Mutating an antibody Fv against a bacterial S23 ribosomal protein

The target is a bacterial S23 ribosomal protein: MEKRHQKLDVWRDAMTLVEVIYRLTAAFPSDEKFGLTAQLRRAAVSVPSNIAEGAARTSRTEYVRFLSIARGSLAEIDTQIEIARRLGYLPSDRDIDETVQKVFARLNALIKRLSSPPQES

The starting Fv is: VH: QVQLQQSGPRLVRPSQTLSLTCAISGDSVTSSGRYWSWIRQSPSRGLEWLGRTGYFGRWKNDYAVSVKSRITVNPDTSRNQFTLQLNSVTPEDTALYYCAREGSGRTGLFGAFAYWGQGTLVTVSS VL: QSALTQPASVSGSPGQSITISCTGTSSDGGGPLFYSWYQQHPDKAPKVLLYEVSKRPSGVSSRFSGSKSGNTASLTISGLQAEDQADYHCSSVADDSGAVFGGGTKLTVL

Predicted structure:
Amino acid sequence: MEKRHQKLDVWRDAMTLVEVIYRLTAAFPSDEKFGLTAQLRRAAVSVPSNIAEGAARTSRTEYVRFLSIARGSLAEIDTQIEIARRLGYLPSDRDIDETVQKVFARLNALIKRLSSPPQES
Amino acid sequence: QVQLQQSGPRLVRPSQTLSLTCAISGDSVTSSGRYWSWIRQSPSRGLEWLGRTGYFGRWKNDYAVSVKSRITVNPDTSRNQFTLQLNSVTPEDTALYYCAREGSGRTGLFGAFAYWGQGTLVTVSS
Amino acid sequence: QSALTQPASVSGSPGQSITISCTGTSSDGGGPLFYSWYQQHPDKAPKVLLYEVSKRPSGVSSRFSGSKSGNTASLTISGLQAEDQADYHCSSVADDSGAVFGGGTKLTVL
Repeated sequence: MEKRHQKLDVWRDAMTLVEVIYRLTAAFPSDEKFGLTAQLRRAAVSVPSNIAEGAARTSRTEYVRFLSIARGSLAEIDTQIEIARRLGYLPSDRDIDETVQKVFARLNALIKRLSSPPQES
Repeated sequence: QVQLQQSGPRLVRPSQTLSLTCAISGDSVTSSGRYWSWIRQSPSRGLEWLGRTGYFGRWKNDYAVSVKSRITVNPDTSRNQFTLQLNSVTPEDTALYYCAREGSGRTGLFGAFAYWGQGTLVTVSS
Repeated sequence: QSALTQPASVSGSPGQSITISCTGTSSDGGGPLFYSWYQQHPDKAPKVLLYEVSKRPSGVSSRFSGSKSGNTASLTISGLQAEDQADYHCSSVADDSGAVFGGGTKLTVL
């Protein structure tokens, strides 16, 4: 059975981001294995994990809380990618930044929708 | 123009250490943000990356799993060169050995070997 | 284990286009993101043709182009010329290590 979060575009894009981060960090120097490599991969995995957990909650407040945690992890990824770029571990192009921005946009839209009060009739 | 010139023995006996040197001109082994790599080529295994050294604020070394227990790659800053040491060689280590400069995010040509030495054919035989 | 699979040989006639494939057989989440391609004539060191899948260094003919789909990178040589007869190697990043190379492809110009 397809679960509720598996139908979300934001979850699908977050899963793609995880795959990209794992492939990208494979290029890092071996002495980062327990440093930046591990930190980036942990932050990447956290994004779809918190989306899924939020989607499994019954209250909108809890759903938004987990989506906010996911957004925080995405900001962490964004910063760590820039750190890696400045250290020379990544090429200069910005293709990964577009993937990160896409997930940000979807998260922000979903949080805004869930945080809006119901319209009064 | 970056140029790499190799030197070292062409015959090594089994169990001995293979040592090769790559002299650099047009760049510095201490220049930040690039790797200095050793790659070998044989008919049975094709091109095989062995290891590298590079300066990224500190010296970083990476080695291929297949040779990790036997290999060392070192910079020689006073002579502007880097070296390969491969211990306990066997006839399977017979190959054409190349040094190469590997690009990074700082140099462009990310992950590519744009500059190669001329190659040194090393035979491991008793 | 990461591995790059290339055809052992390809052939083409002058003026034609040919494509050489390089398939990553990685066991952990698909193929590599970044591929490089090298041309090697007999008794010569390899010469880089492409890096980061499709980027050409200065001085490399625009007849050489690259692309990637999934875990397979492709080198395309258009307007085939006699001097293109050589061995062609792909490479990418191995799992948490430096480079891995494919087995090479011998291109014969007929």

The site spans two helical regions and their adjoining loops. Around target Arg23 to Asp31, light Leu33 and Phe34 cover Leu24, while heavy Arg58 and Lys60 form salt bridges with Asp31. Around target Leu87 to Asp93, the heavy CDR3 lies along the loop and light Lys55 pairs with Asp93. Numbering is sequential within each chain. All structures and binding changes here are computational predictions, not experimental observations.

The first variant combines light G29V and P32G, at CDR1 positions with no steady hold on the target. It is predicted to outperform the starting design and becomes the current lead. Light Val29 now packs against target Tyr22, while light Gly32 makes no lasting contact. In the light CDR3, Val93 gains target Ala26 and Asp95 forms a salt bridge with target Arg41. Added nonpolar surface and a freer backbone may both help seat the light chain.

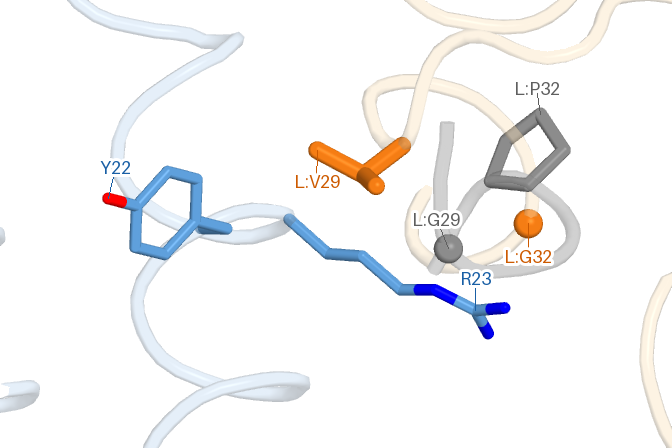
Light G29V and P32G near target Tyr22 and Arg23, with the old binder laid onto the new pose, old side chains gray, new ones orange and target residues blue. The close-ups each come from a single predicted structure, whose polar contacts are dashed; the text follows the consensus of the predictions, so the two can differ.

Next come heavy R106Y and F110W with light V29I. Heavy Arg106 rests on target Leu87 and Gly88, heavy Phe110 on Ala27 and Tyr89 to Pro91, and light Val29 on Tyr22. Predicted binding is far looser than the current lead's, and no reliable pose emerges. Bulkier groups may crowd these contacts, though the responsible mutation cannot be singled out.

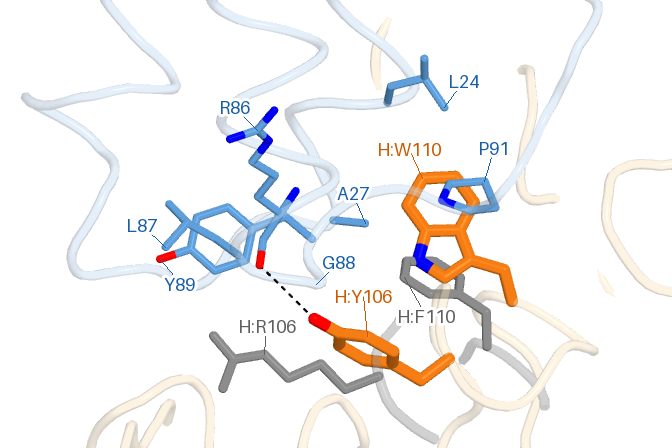
Heavy F110W and R106Y beside target Ala27, Leu87, Tyr89 and Pro91.

Heavy R52Y changes a CDR2 residue that only grazes target Pro29. The computed verdict is unfavorable. Tyrosine makes the same marginal contact, but heavy Asp62 loses its hydrogen bond to the target Ser30 backbone, suggesting that the arginine helps position its neighbors.

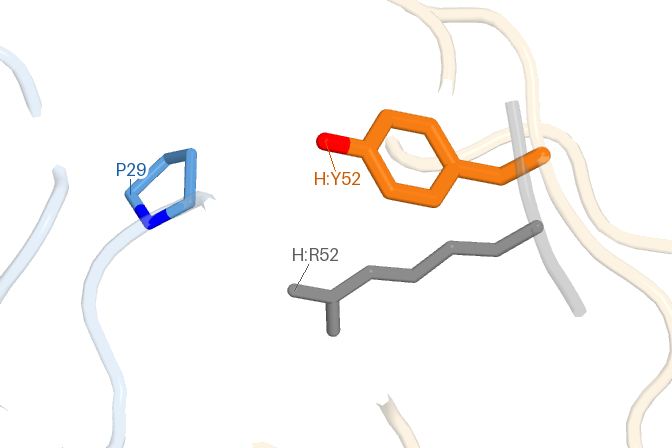
Heavy R52Y beside target Pro29.

Heavy R52H is then combined with light F34Y and A94I. Light Phe34 packs against target Leu24, Ala27 and Pro91, whereas heavy Arg52 and light Ala94 merely brush Pro29 and Ala26, respectively. The Fv is expected to hold on far more loosely, and it cannot be placed with confidence. A hydroxyl could be costly in that nonpolar patch, but either accompanying mutation could also contribute.

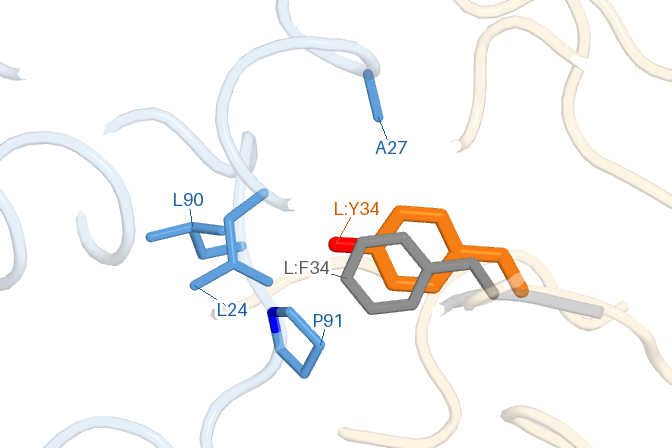
Light F34Y among target Leu24, Ala27, Leu90 and Pro91.

Heavy S104N alters a CDR3 serine at the fringe of target Gly88. The modelled effect on binding is detrimental. Asparagine remains peripheral, while heavy Tyr35 gains packing on target Pro29 and light Val93 loses target Ala26. The larger side chain may subtly change how the Fv sits.

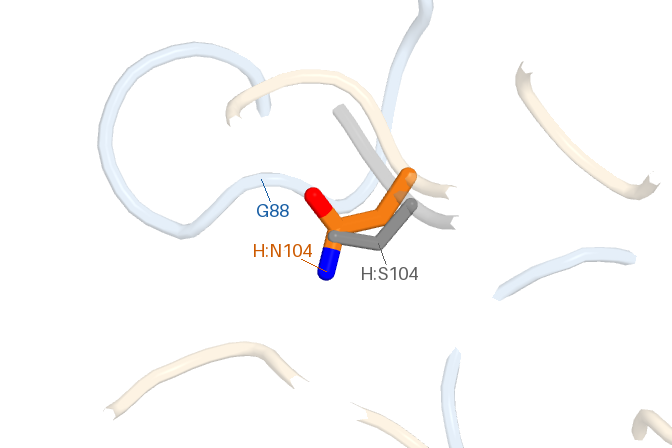
Heavy S104N beside target Gly88.

Another variant carries heavy R58I and K60Y with light V93I. Both heavy residues pair with target Asp31, and Lys60 also contacts target Pro29 and hydrogen-bonds to Tyr89. Light Val93 covers target Ala26 and Ala27. This variant is predicted to underperform the current lead. Heavy Tyr60 preserves the packing and hydrogen bond, but heavy Ile58 disengages and light Ile93 keeps only Ala27. Leaving Asp31 without its positive partners is a plausible cost.

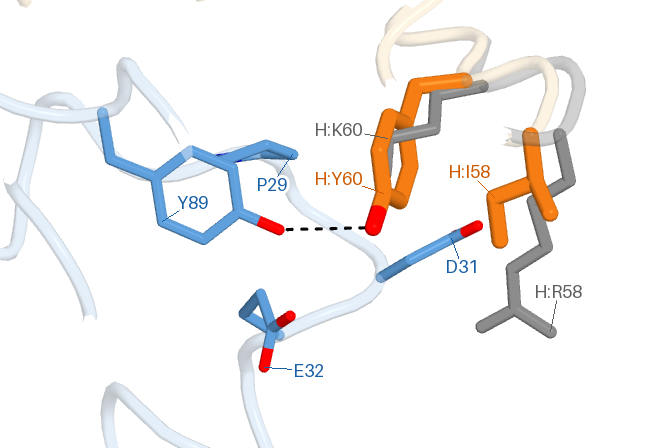
Heavy K60Y and R58I near target Pro29, Asp31 and Tyr89.

Heavy F56I comes next, with light L33D and S97T. Heavy Phe56 skims target Leu87 to Tyr89, light Leu33 lies against Arg23 and Leu24, and light Ser97 shares a backbone hydrogen bond with Ala26. Binding is computed to be far looser, with no dependable pose. I would suspect the carboxylate placed against target Leu24, although it is not tested alone.

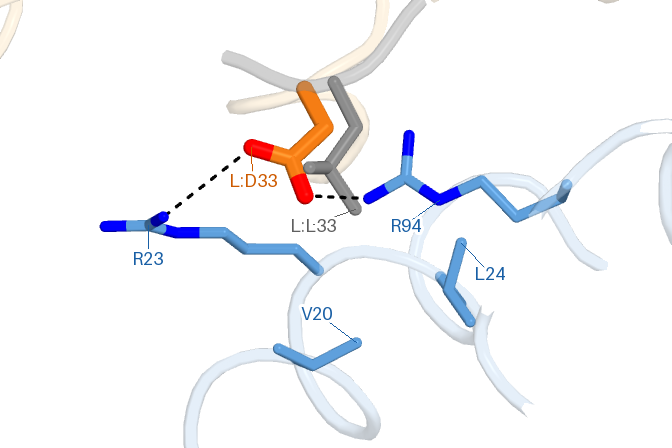
Light L33D near target Val20, Arg23 and Leu24.

Heavy K60R revisits the lysine at target Asp31, alongside light D96N and S97D. Light Asp96 lies at the edge of target Ser30 and Lys33, and light Ser97 bonds to the Ala26 backbone. The predicted verdict is unfavorable. Heavy Arg60 keeps the lysine's contacts and adds a salt bridge to target Glu32. Light Asn96 takes over the backbone bond and packs against Ser30, but light Asp97 disengages and light Val93 loses Ala26. The losses in the light CDR3 may outweigh the gains.

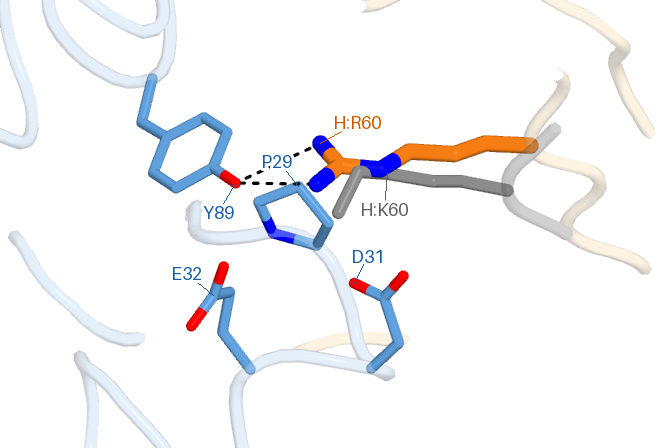
Heavy K60R near target Pro29, Asp31, Glu32 and Tyr89.

Heavy F110T and light G31K replace the ring spanning target Ala27 and Tyr89 to Pro91, and a glycine just reaching target Arg23. The Fv is expected to hold on far more loosely than the current lead, and its placement is uncertain. Threonine offers less nonpolar surface, and lysine brings positive charge toward an arginine, so either could be responsible.

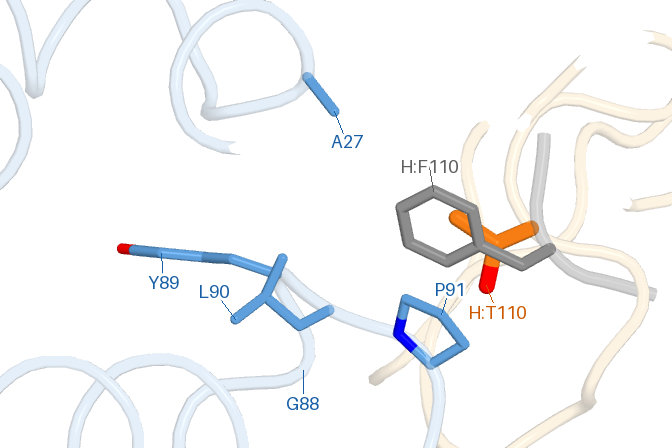
Heavy F110T laid onto the earlier design's pose, near target Ala27 and Gly88 to Pro91.

Heavy F110I changes the same ring, together with heavy N61T, where the asparagine makes a backbone hydrogen bond with target Ser30. The pair is predicted to be about neutral and is not carried forward. Heavy Ile110 touches only Pro91, heavy Thr61 has no steady contact, and heavy Asp62 loses its bond to the Ser30 backbone. Light Phe34 and Glu52 also leave Pro91. The contacts do not explain why so much loss is tolerated.

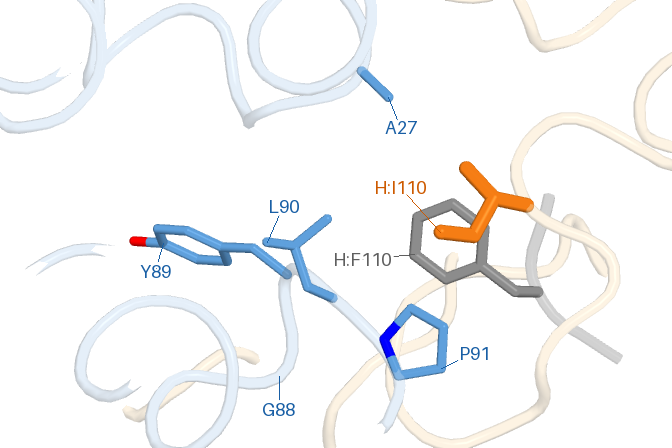
Heavy F110I near target Ala27 and Gly88 to Pro91.

Light G30Y puts a ring on a CDR1 glycine that lightly touches target Arg23 and Ala26. The variant is predicted to underperform the current lead by a wide margin, and no convincing pose is found. Here the mutation stands alone, and the likely explanation is that tyrosine lacks room or that the loop needs glycine's backbone freedom.

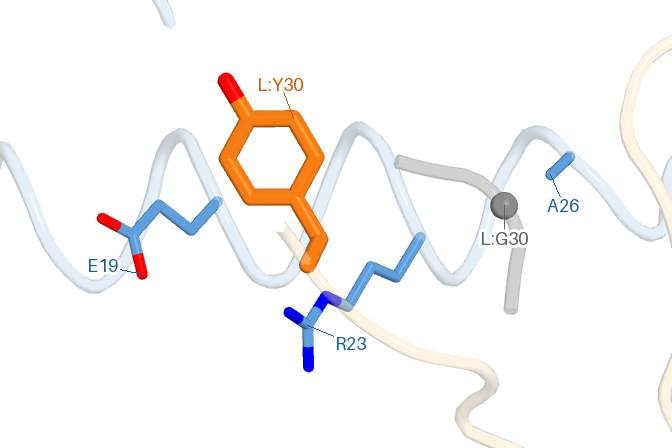
Light G30Y laid onto the earlier design's pose, near target Glu19, Arg23 and Ala26.

Heavy E102S is combined with light Y35D and D96G. Neither heavy Glu102 nor light Tyr35 steadily contacts the target, and light Asp96 only brushes Ser30 and Lys33. Predicted binding is tighter, so this becomes the current lead. Heavy Ser102 and light Asp35 still make no steady contact, and light Gly96 just grazes target Ala26. Direct contacts do not account for the gain, which may come from loop shape or redistributed charge.

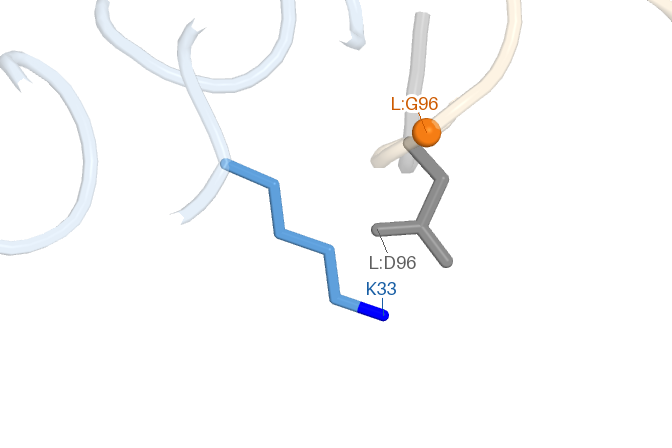
Light D96G near target Lys33.

On that background, heavy Y35W enlarges a CDR1 ring that scarcely reaches target Pro29. The computed verdict is favorable, and the mutation joins the current lead. Tryptophan packs against Pro29, and the light Gly31 backbone regains a hydrogen bond to target Arg23 present in the starting design. The broader indole probably closes a gap, and aromatic faces are good partners for proline rings.

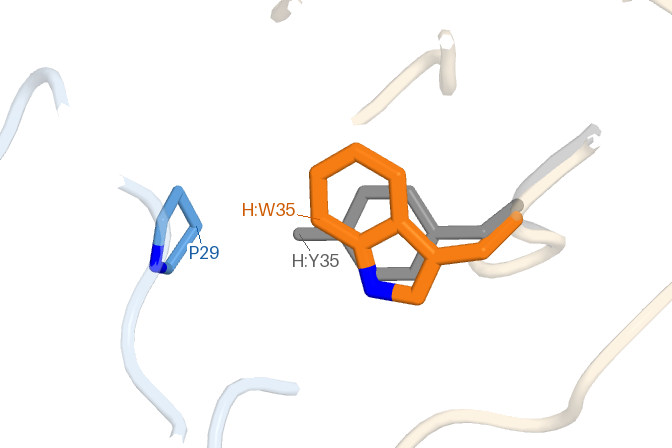
Heavy Y35W beside target Pro29.

Heavy R106G, T107L and F110R together rework CDR3. Arg106 now hydrogen-bonds to the backbone of target Arg86 and Leu87 and rests on Gly88, heavy Thr107 has no steady partner, and heavy Phe110 covers its nonpolar patch. The Fv is expected to hold on far more loosely. The pose shifts, with heavy Arg110 reaching target Leu24 and Asp93 while heavy Gly106 and Leu107 stay unengaged. New contacts form elsewhere, but hydrogen bonds to target Gly88 and Arg23 disappear. The salt bridge gained with Asp93 apparently cannot repay the lost packing and backbone bonds.

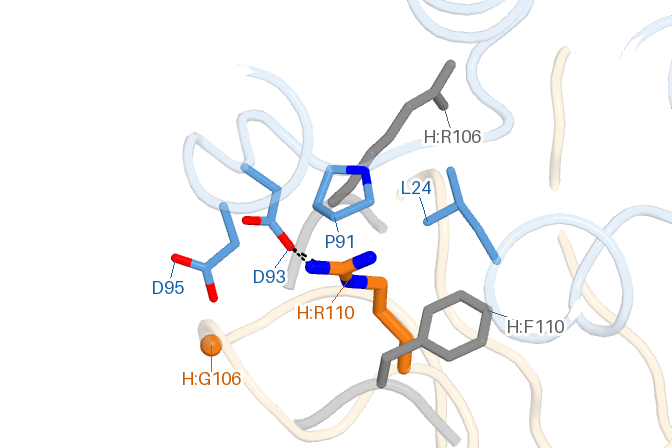
Heavy F110R and R106G near target Leu24, Pro91 and Asp93, with the old binder laid onto the new pose.

Heavy R106L with F110R replaces the same backbone-binding arginine and packing ring, leaving heavy Thr107 alone. The modelled effect is strongly detrimental, and there is no trustworthy pose to inspect. Leucine's side chain cannot donate hydrogen bonds, and arginine puts charge where a nonpolar ring sat, so both may hurt.

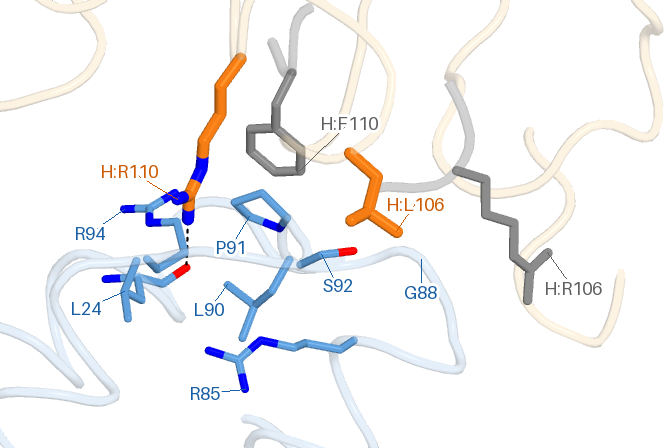
Heavy F110R and R106L near target Leu24, Gly88, Leu90 and Pro91.

The best design carries heavy Y35W and E102S with light G29V, P32G, Y35D and D96G. It is predicted to bind far better than the start, with moderate confidence in the modelled interface.

Its sequence is: VH: QVQLQQSGPRLVRPSQTLSLTCAISGDSVTSSGRWWSWIRQSPSRGLEWLGRTGYFGRWKNDYAVSVKSRITVNPDTSRNQFTLQLNSVTPEDTALYYCARSGSGRTGLFGAFAYWGQGTLVTVSS VL: QSALTQPASVSGSPGQSITISCTGTSSDVGGGLFDSWYQQHPDKAPKVLLYEVSKRPSGVSSRFSGSKSGNTASLTISGLQAEDQADYHCSSVADGSGAVFGGGTKLTVL

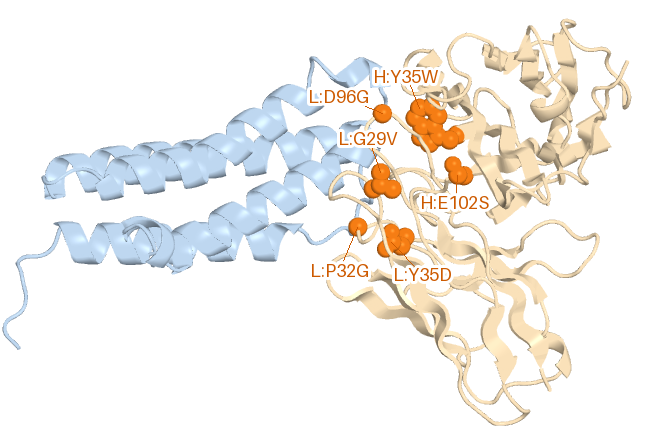
The final complex, with the target pale blue, the Fv pale orange and side chains that differ from the start as orange spheres.

For this target, the predictions favor nonpolar packing bordered by matched polar contacts. Target Pro29 suits a broad aromatic at heavy 35, the only gain traced to a single mutation. Target Leu24, Ala26, Ala27 and Pro91 are served by hydrophobic residues at light 33, 34 and 93 and heavy 110, where phenylalanine is retained and isoleucine appears tolerated. Around them, the favored design keeps positive side chains at heavy 58 and 60 for target Asp31 and at light 55 for target Asp93. It also uses heavy Asp62 for target Ser30, light Asp95 for target Arg41, and heavy Gly105 and Arg106 for the target backbone from Arg86 to Gly88.

The predictions argue directly against tyrosine at light 30 or heavy 52 and asparagine at heavy 104. Less certainly, because the mutations come in groups, they discourage putting polar or charged side chains on the nonpolar patch, removing the partners of target Asp31, or replacing heavy Arg106 and Phe110 together. An extra salt bridge is no assurance of better predicted binding when nearby packing is disturbed.